Designing a minibinder against an HpcH/HpaI aldolase domain

An exposed protein strand poses a double chemical problem: its backbone amides and carbonyls need hydrogen-bond partners, while the greasy side chains around them need cover from water. The site considered here presents two such strands beside a partly hydrophobic helix. It belongs to an HpcH/HpaI aldolase/citrate lyase domain-containing protein from a Candidatus Rokubacteria bacterium. All structures and binding effects described here are computed, and none comes from experiment.

The target sequence is: MADQPTTADYAKDANRQTLVCLMLEEVEAIENLPEMVTVPGVDVFFVGAGDLSQSMGYTGQMTHPDVQQMVEHGVKTIIGAGKIAGCSCPDNLIPKFLGLGVQYFHSSVNRLLQQSSAAYLQTVRQAAGAGR

The 68-residue starting binder is: GPRLRYRVAVEILSRGEGLYVAAVIEDLDRGLIVAVLDPVPVAFEDLSPEVQRTVRRVRELVRRLAAR

Here is the predicted structure of the unmutated complex.
Amino acid sequence: MADQPTTADYAKDANRQTLVCLMLEEVEAIENLPEMVTVPGVDVFFVGAGDLSQSMGYTGQMTHPDVQQMVEHGVKTIIGAGKIAGCSCPDNLIPKFLGLGVQYFHSSVNRLLQQSSAAYLQTVRQAAGAGR
Amino acid sequence: GPRLRYRVAVEILSRGEGLYVAAVIEDLDRGLIVAVLDPVPVAFEDLSPEVQRTVRRVRELVRRLAAR
């Protein structure tokens, strides 16, 4: 196994099934989107609202209306170019971005764990109240 | 059966100068991708030649636009 070229071939084959995601997290990156979407080989263009908010002077305020307008502008530009758009957004805005044509969504393990735990506890509490 | 609705895929994230690897879940019926992982750094030399070419194209374009 040590001398087999298949190790390099294995890594190559695994990476051919790999998505390439370009993160767009600064105002200048959004302004340059018309050029960025022309790069061959990028599968997803992702607008990162958190770091974008910092670039816009709204650190920690990803839901600020100006930040959200910039995110929406970015995803519309990507979609209008016929490319796969992604973004970070609050969960309650997922239907909005789905309606715009966004296909890639991000969450973190910590957020999902907190949400799942809260939902599970609510289910138990509701069942206990109903079972009286 | 042989019909897949969901697939786990590997993604390479290009974020500024950084490269990271993460796993994503694809919903093949709806064309949706859900990323739920904390990305881990990856070295450029560990990427396939095809992905390396894409990363070079991105970095070159970013460099040219920054020089304007």
């Amino acid at each position: 196994m040590a001398d087999q070229p298949t190790t390099a071939d294995y890594a190559k084959d695994a990476n051919r099934q790999t998505l390439v995601c370009l993160m767009l997290e600064e105002v200048e990156a959004i302004e340059n989107l018309p050029e960025m979407v022309t790069v061959p080989g990028v599968d997803v263009f992702f607008v990162g609202a958190g770091d974008l908010s910092q670039s816009m002077g709204y650190t920690g305020q990803m839901t600020h209306p100006d930040v959200q307008q910039m995110v929406e502008h970015g995803v519309k530009t990507i979609i209008g170019a016929g490319k796969i758009a992604g973004c970070s957004c609050p969960d309650n805005l997922i239907p909005k971005f789905l309606g715009l044509g966004v296909q890639y969504f991000h969450s973190s393990v910590n957020r999902l764990l907190q949400q799942s735990s809260a939902a599970y506890l609510q289910t138990v509490r509701q069942a206990a109240g109903a079972g009286r | 059966g042989p019909r897949l609705r969901y697939r786990v895929a590997v993604e390479i994230l290009s974020r500024g100068e950084g490269l990271y690897v993460a796993a994503v879940i694809e919903d093949l019926d709806r064309g949706l991708i859900v990323a739920v992982l904390d990305p881990v750094p990856v070295a450029f030399e560990d990427l396939s030649p095809e992905v390396q070419r894409t990363v070079r194209r991105v970095r070159e374009l970013v460099r040219r636009l920054a020089a304007r």

At the outset, the binder's first strand pairs with the target backbone from L19 to M23, and its third strand pairs with target Q103 to S107. Its helix lies across target V20, L22 and the stretch from N32 to V42. Each mutant is compared with the template, meaning the best design so far. Replacements are always in the binder.

T54G/L65S is a far poorer predicted binder than the starting template. Both positions lie in the binder's helix, where T54 rests against target G41 and V42, and L65 against target N32. The mutant has no reliable docked arrangement to inspect. Smaller side chains offer less packing surface and glycine tends to destabilize helices, so either replacement could be responsible.

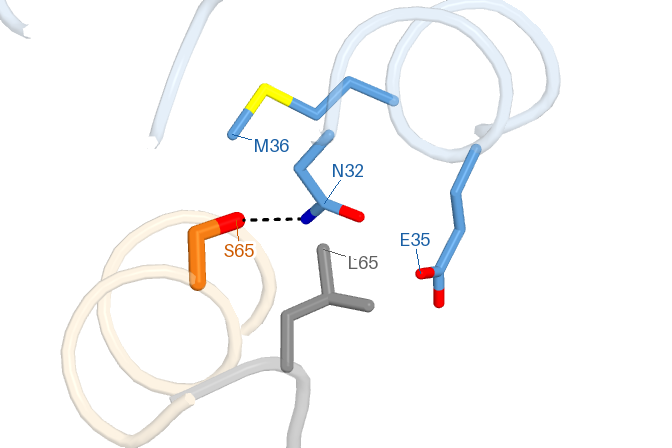
L65S is shown near target N32, E35 and M36, with the old side chain gray, the new one orange and the target's residues blue. Throughout, dashed lines are the polar contacts of just the one model drawn; the text follows the consensus of the predictions, so the two can differ.

With L32Q/V34Y, the modelled interface deteriorates. In the template's third strand, L32 packs against target L98 and Q103, while V34 only grazes target F105. Again the mutant's placement is uncertain. Glutamine may be too polar a neighbor for target L98, or tyrosine too bulky for its space.

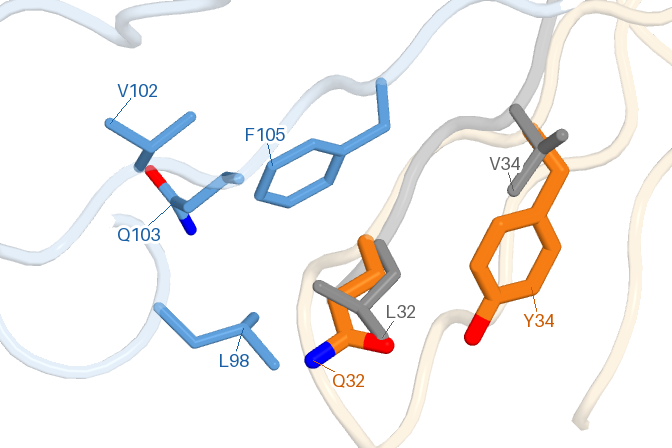
L32Q and V34Y are shown with target L98, V102, Q103 and F105.

E11R/V51A scores below the template. Binder E11, in the first strand, lies against target L19 and Y104 and hydrogen-bonds to the tyrosine, while helical V51 covers target V20. The prediction settles on no dependable complex, so we cannot separate the effect of a long, oppositely charged side chain from that of reduced hydrophobic cover.

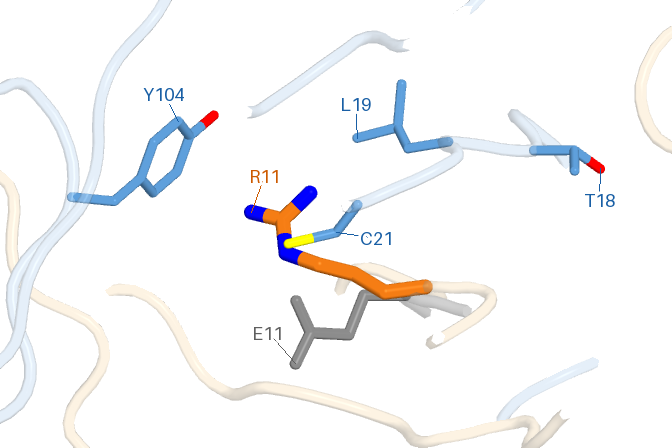
E11R is shown with target T18, L19, C21 and Y104.

V58S/L61V leaves predicted affinity about the same, and the template stays. These smaller helix residues keep their partners: S58 still meets target L22, and V61 target E35 and M36. Binder R57 loses its contacts with target V39 and P40, and binder R68 its salt bridge to target E35, suggesting that these peripheral interactions are dispensable here.

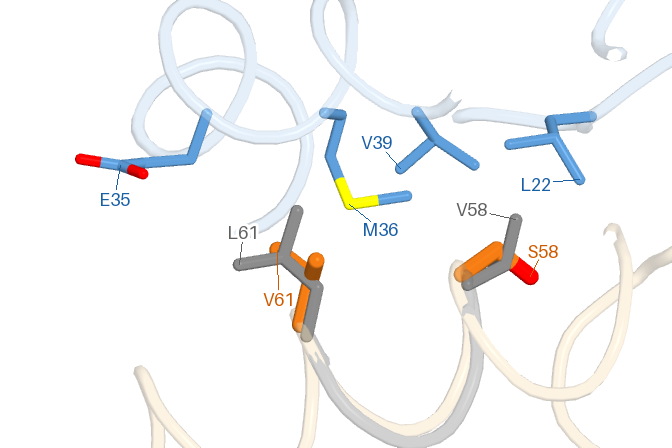
L61V and V58S are shown with target L22, E35, M36 and V39, the old binder laid onto the new pose.

R15Q/G31N also scores level with the template and is set aside. In the loop after the first strand, R15 forms salt bridges with target E25 and D51. Glutamine gives these up but hydrogen-bonds to E25 and still packs against it and target M23, which may be compensation enough. Binder N31 keeps glycine's backbone hydrogen bond to target Q103.

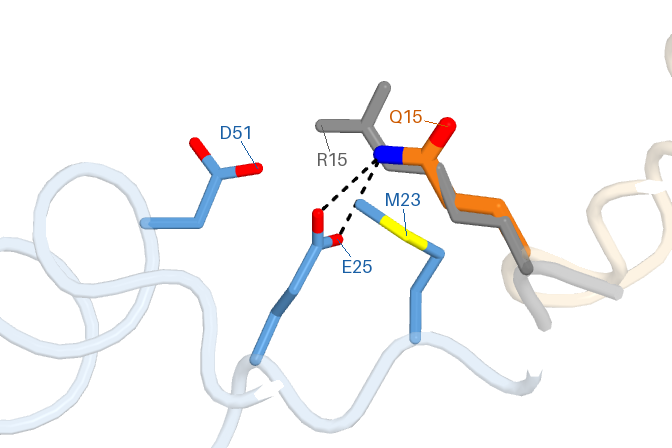
R15Q is shown with target M23, E25 and D51.

For L13A/R15T, predicted affinity is lower. First-strand residue 13 shifts its contact from target C21 to M23, and threonine at 15 touches M23 without reaching target E25 or D51. Elsewhere binder A9 gains packing on target L19, but binder A35 loses its backbone bond to target S107, and packing on target L112 and M36 disappears. Shortening both side chains may loosen the fit more widely.

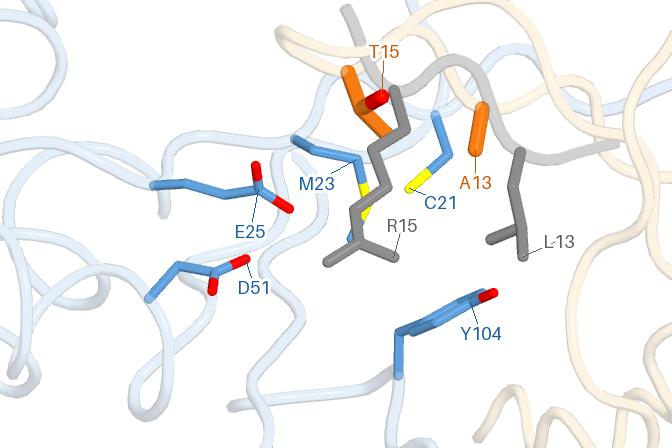
R15T and L13A are shown with target C21, M23, E25, D51 and Y104.

S14A/A35S is a far better predicted binder and becomes the template. Loop residue 14 keeps its backbone bonds to target C21 and M23. In the third strand, serine at 35 preserves alanine's packing on target Y104 and H106 and its pairing with target F105 and S107, while adding hydrogen bonding to H106. A small hydroxyl suits a histidine neighbor and is the likelier explanation, although A14 may contribute.

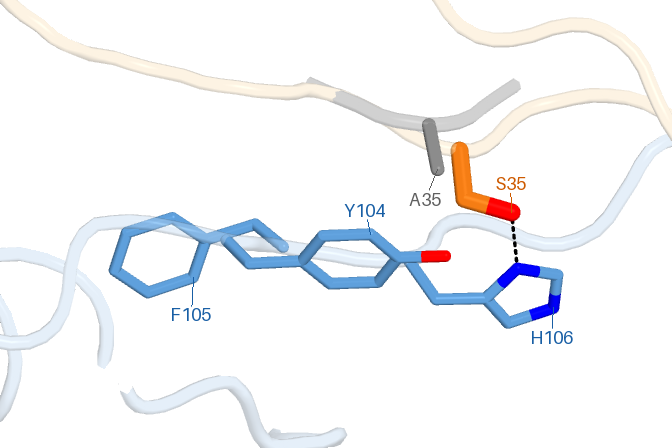
A35S is shown with target Y104, F105 and H106.

L13E/S35A scores far below this new template. Back as alanine, residue 35 loses its hydrogen bonds and only brushes target F105, and binder V36 leaves target L112. Glutamate at 13 moves from target C21 to M23, putting a charge against a nonpolar side chain. The result fits a useful role for S35, but the glutamate prevents a clean test.

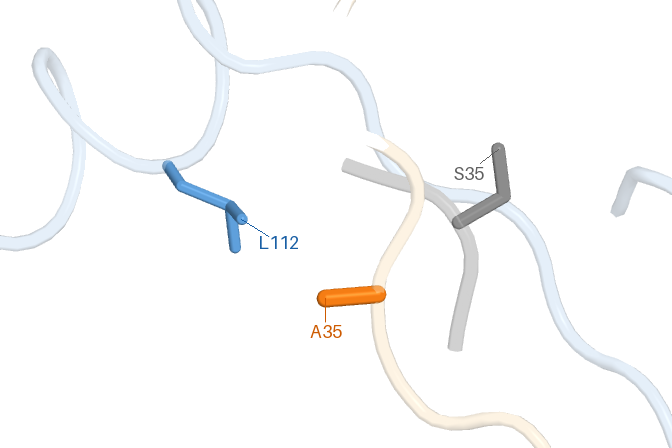
S35A is shown with target L112, the old binder laid onto the new pose.

R15V/S35D is expected to be a much weaker binder. Valine at 15 retains target M23 but forfeits the salt bridges. Aspartate at 35 still hydrogen-bonds to target H106 and pairs with target S107, yet loses target Y104 and F105. New packing near the target's N-terminus does not make up the difference. A carboxylate is costly to strip of water and may fit this strand junction poorly.

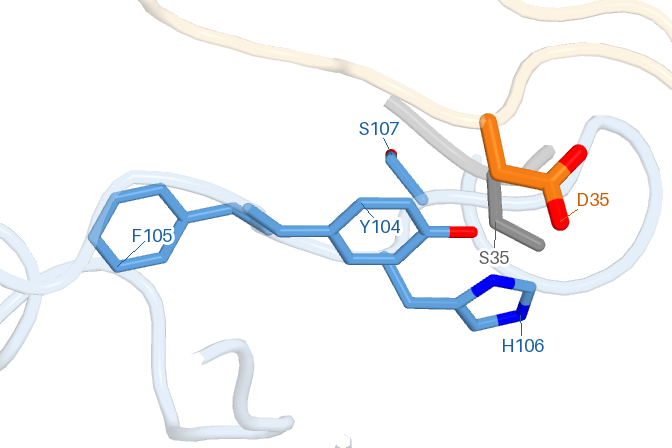
S35D is shown with target Y104, F105, H106 and S107.

With E11V/I33F, the modelled interface improves, and both replacements enter the template. Phenylalanine keeps the third strand paired with target Q103 and F105, and extends isoleucine's packing on target Y104 to target L19 and I84. Valine at 11 keeps target L19 but gives up glutamate's contacts with Y104, including the hydrogen bond. Together they plausibly give this hydrophobic patch better cover with less buried charge.

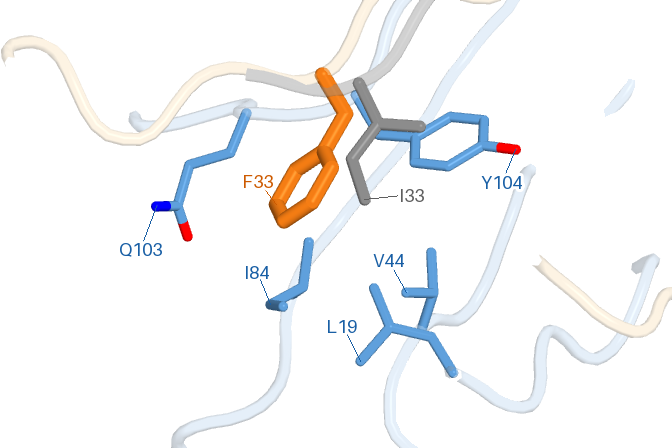
I33F is shown with target L19, V44, I84, Q103 and Y104.

L32F/F33Y makes little difference to predicted affinity and is not kept. F32 holds target L98 but loses Q103, as does the backbone of binder G31. Y33 loses target I84 while retaining L19, Y104 and the strand pairing, and binder V11 gains target C21. Either aromatic ring seems acceptable at 33.

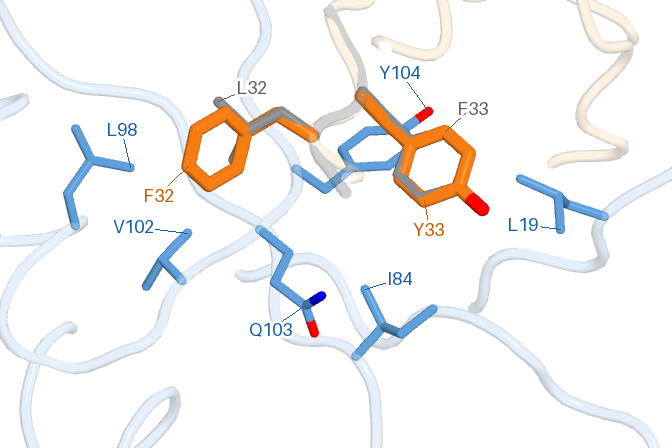
F33Y and L32F are shown with target L19, I84, L98, V102, Q103 and Y104.

F33M/D46I is a poorer predicted binder. Methionine reaches the same target residues as phenylalanine, and loop position 46 has no lasting target contact before or after. Binder S35 trades packing on target H106 for a hydrogen bond to Y104. The contacts do not clearly explain the decline, though a flexible chain may fill the patch less well than a ring.

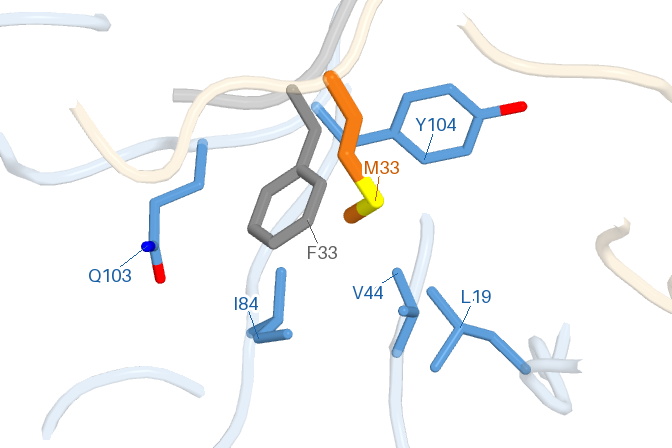
F33M is shown with target L19, V44, I84, Q103 and Y104.

A23I/P41W scores about even, leaving the template in place. Second-strand residue 23 loses its contact with target Y10, and loop residue 41 stays clear of the target either way. The binder shifts, so that its R7 and V8 engage target L19 while its V11 and I12 release it. This exchange of partners brings no evident advantage.

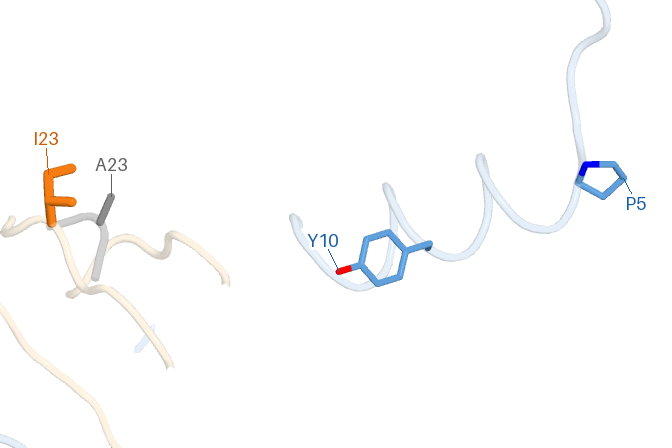
A23I is shown with target P5 and Y10.

For I12L/A22E, predicted affinity is essentially unchanged, and neither replacement is carried forward. Leucine keeps the backbone bonds to target L19 and C21 but loses packing on target T18. In the second strand, glutamate reaches from a previously unengaged position to hydrogen-bond with target Y104. The two effects may cancel, or both may be small.

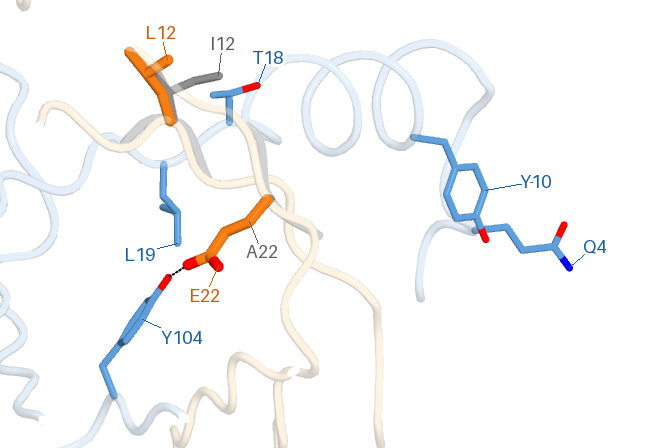
I12L and A22E are shown with target Q4, Y10, T18, L19 and Y104.

The modelled interface deteriorates with V40A/V51F. Loop residue 40 loses a marginal contact with target T7, while phenylalanine at 51 keeps target V20 and adds T18. The wider reach does not pay, perhaps because the ring crowds the binder's helix against the target strand.

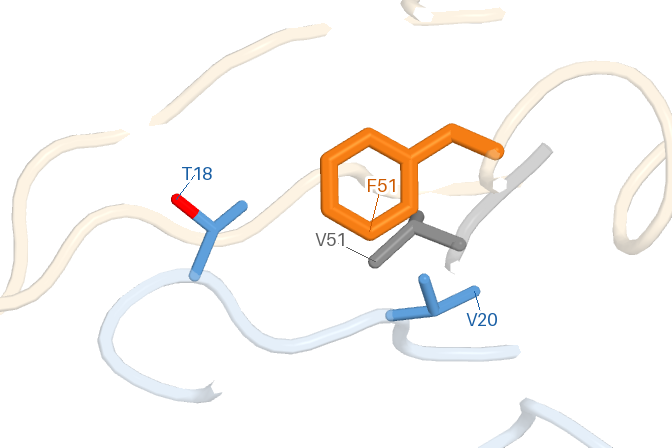
V51F is shown with target T18 and V20.

V8R/L37G is expected to be a stronger binder and becomes the template. Loop residue L37 only skims target H106 and V109, whereas glycine forms a backbone bond with target S107, possibly because its flexibility lets the chain approach. The binder also shifts along the other target strand: its previously unengaged residue 8 pairs with L19, its V10 pairs with C21, and its V11 moves from L19 to M23. Valine at 8 makes the same backbone bond in A23I/P41W, so that bond does not require arginine. Neither replacement is tested alone.

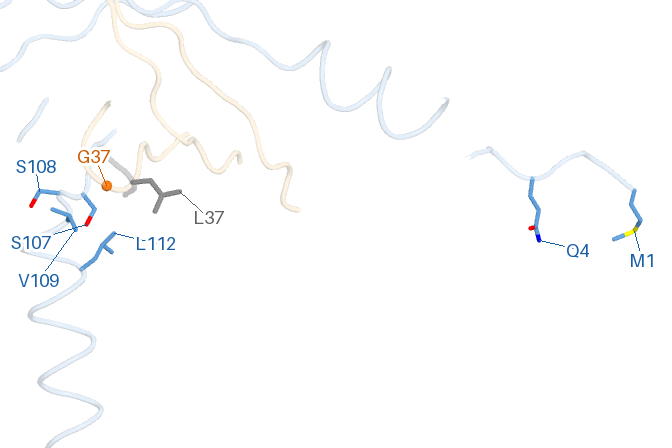
L37G is shown with target M1, Q4, S107, S108, V109 and L112.

V24D/L65E scores far below the template. Second-strand V24 packs on target Y104, a contact that aspartate loses. In the helix, L65 lies against target N32 and E35, and glutamate keeps N32 but brings its negative charge close to E35. Lost hydrophobic cover and charge repulsion probably both contribute.

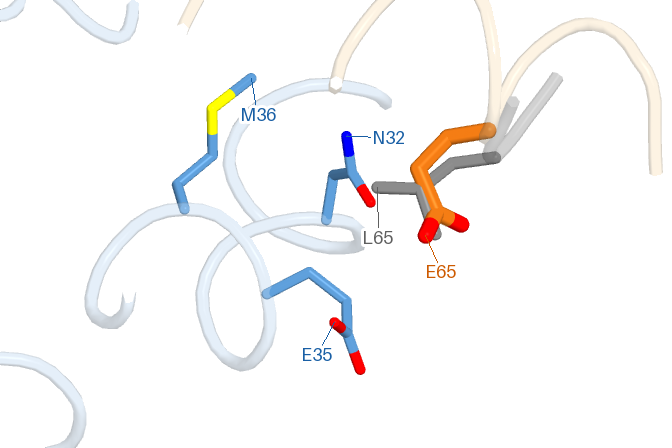
L65E is shown with target N32, E35 and M36.

The best design overall therefore carries V8R/E11V/S14A/I33F/A35S/L37G. It is a far better predicted binder than the starting design, and its interface is modelled with confidence.

Its sequence is: GPRLRYRRAVVILARGEGLYVAAVIEDLDRGLFVSVGDPVPVAFEDLSPEVQRTVRRVRELVRRLAAR

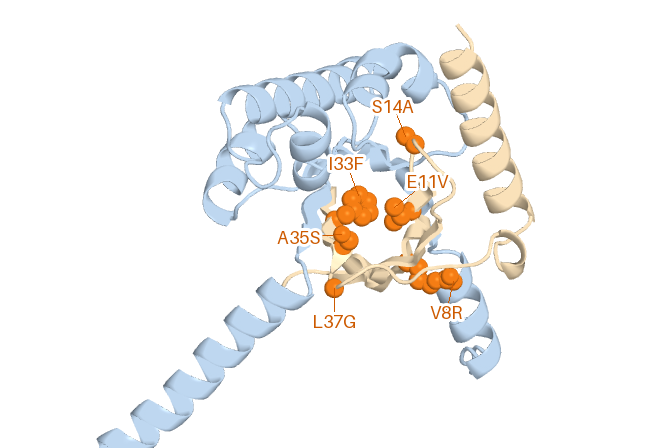
The final complex is shown with the target pale blue, the binder pale orange and the side chains that differ from the start as orange spheres.

The predictions favor a binder that pairs its backbone with both target strands: positions 8, 10, 12 and 14 along target L19 to M23, and positions 31, 33, 35 and 37 along target Q103 to S107. Around that framework, they favor an aromatic ring at 33 over target L19 and Y104, a small hydroxyl at 35 beside target H106, and glycine at 37. Nonpolar side chains suit 11 and 13 near target M23, 24 against Y104, and 32 against L98. In the helix, the preferred designs keep valine at 51, threonine at 54 and leucine at 65, while 58 and 61 tolerate smaller residues.

The predictions argue against acidic residues at 13, 24, 35 and 65, short branched side chains at 15, glycine at 54, and either alanine or phenylalanine at 51. Because the replacements come in pairs, each of these preferences is an inference. Taken together, they favor continuous strand pairing under well-fitted hydrophobic cover, with charges kept away from greasy patches and from like charges.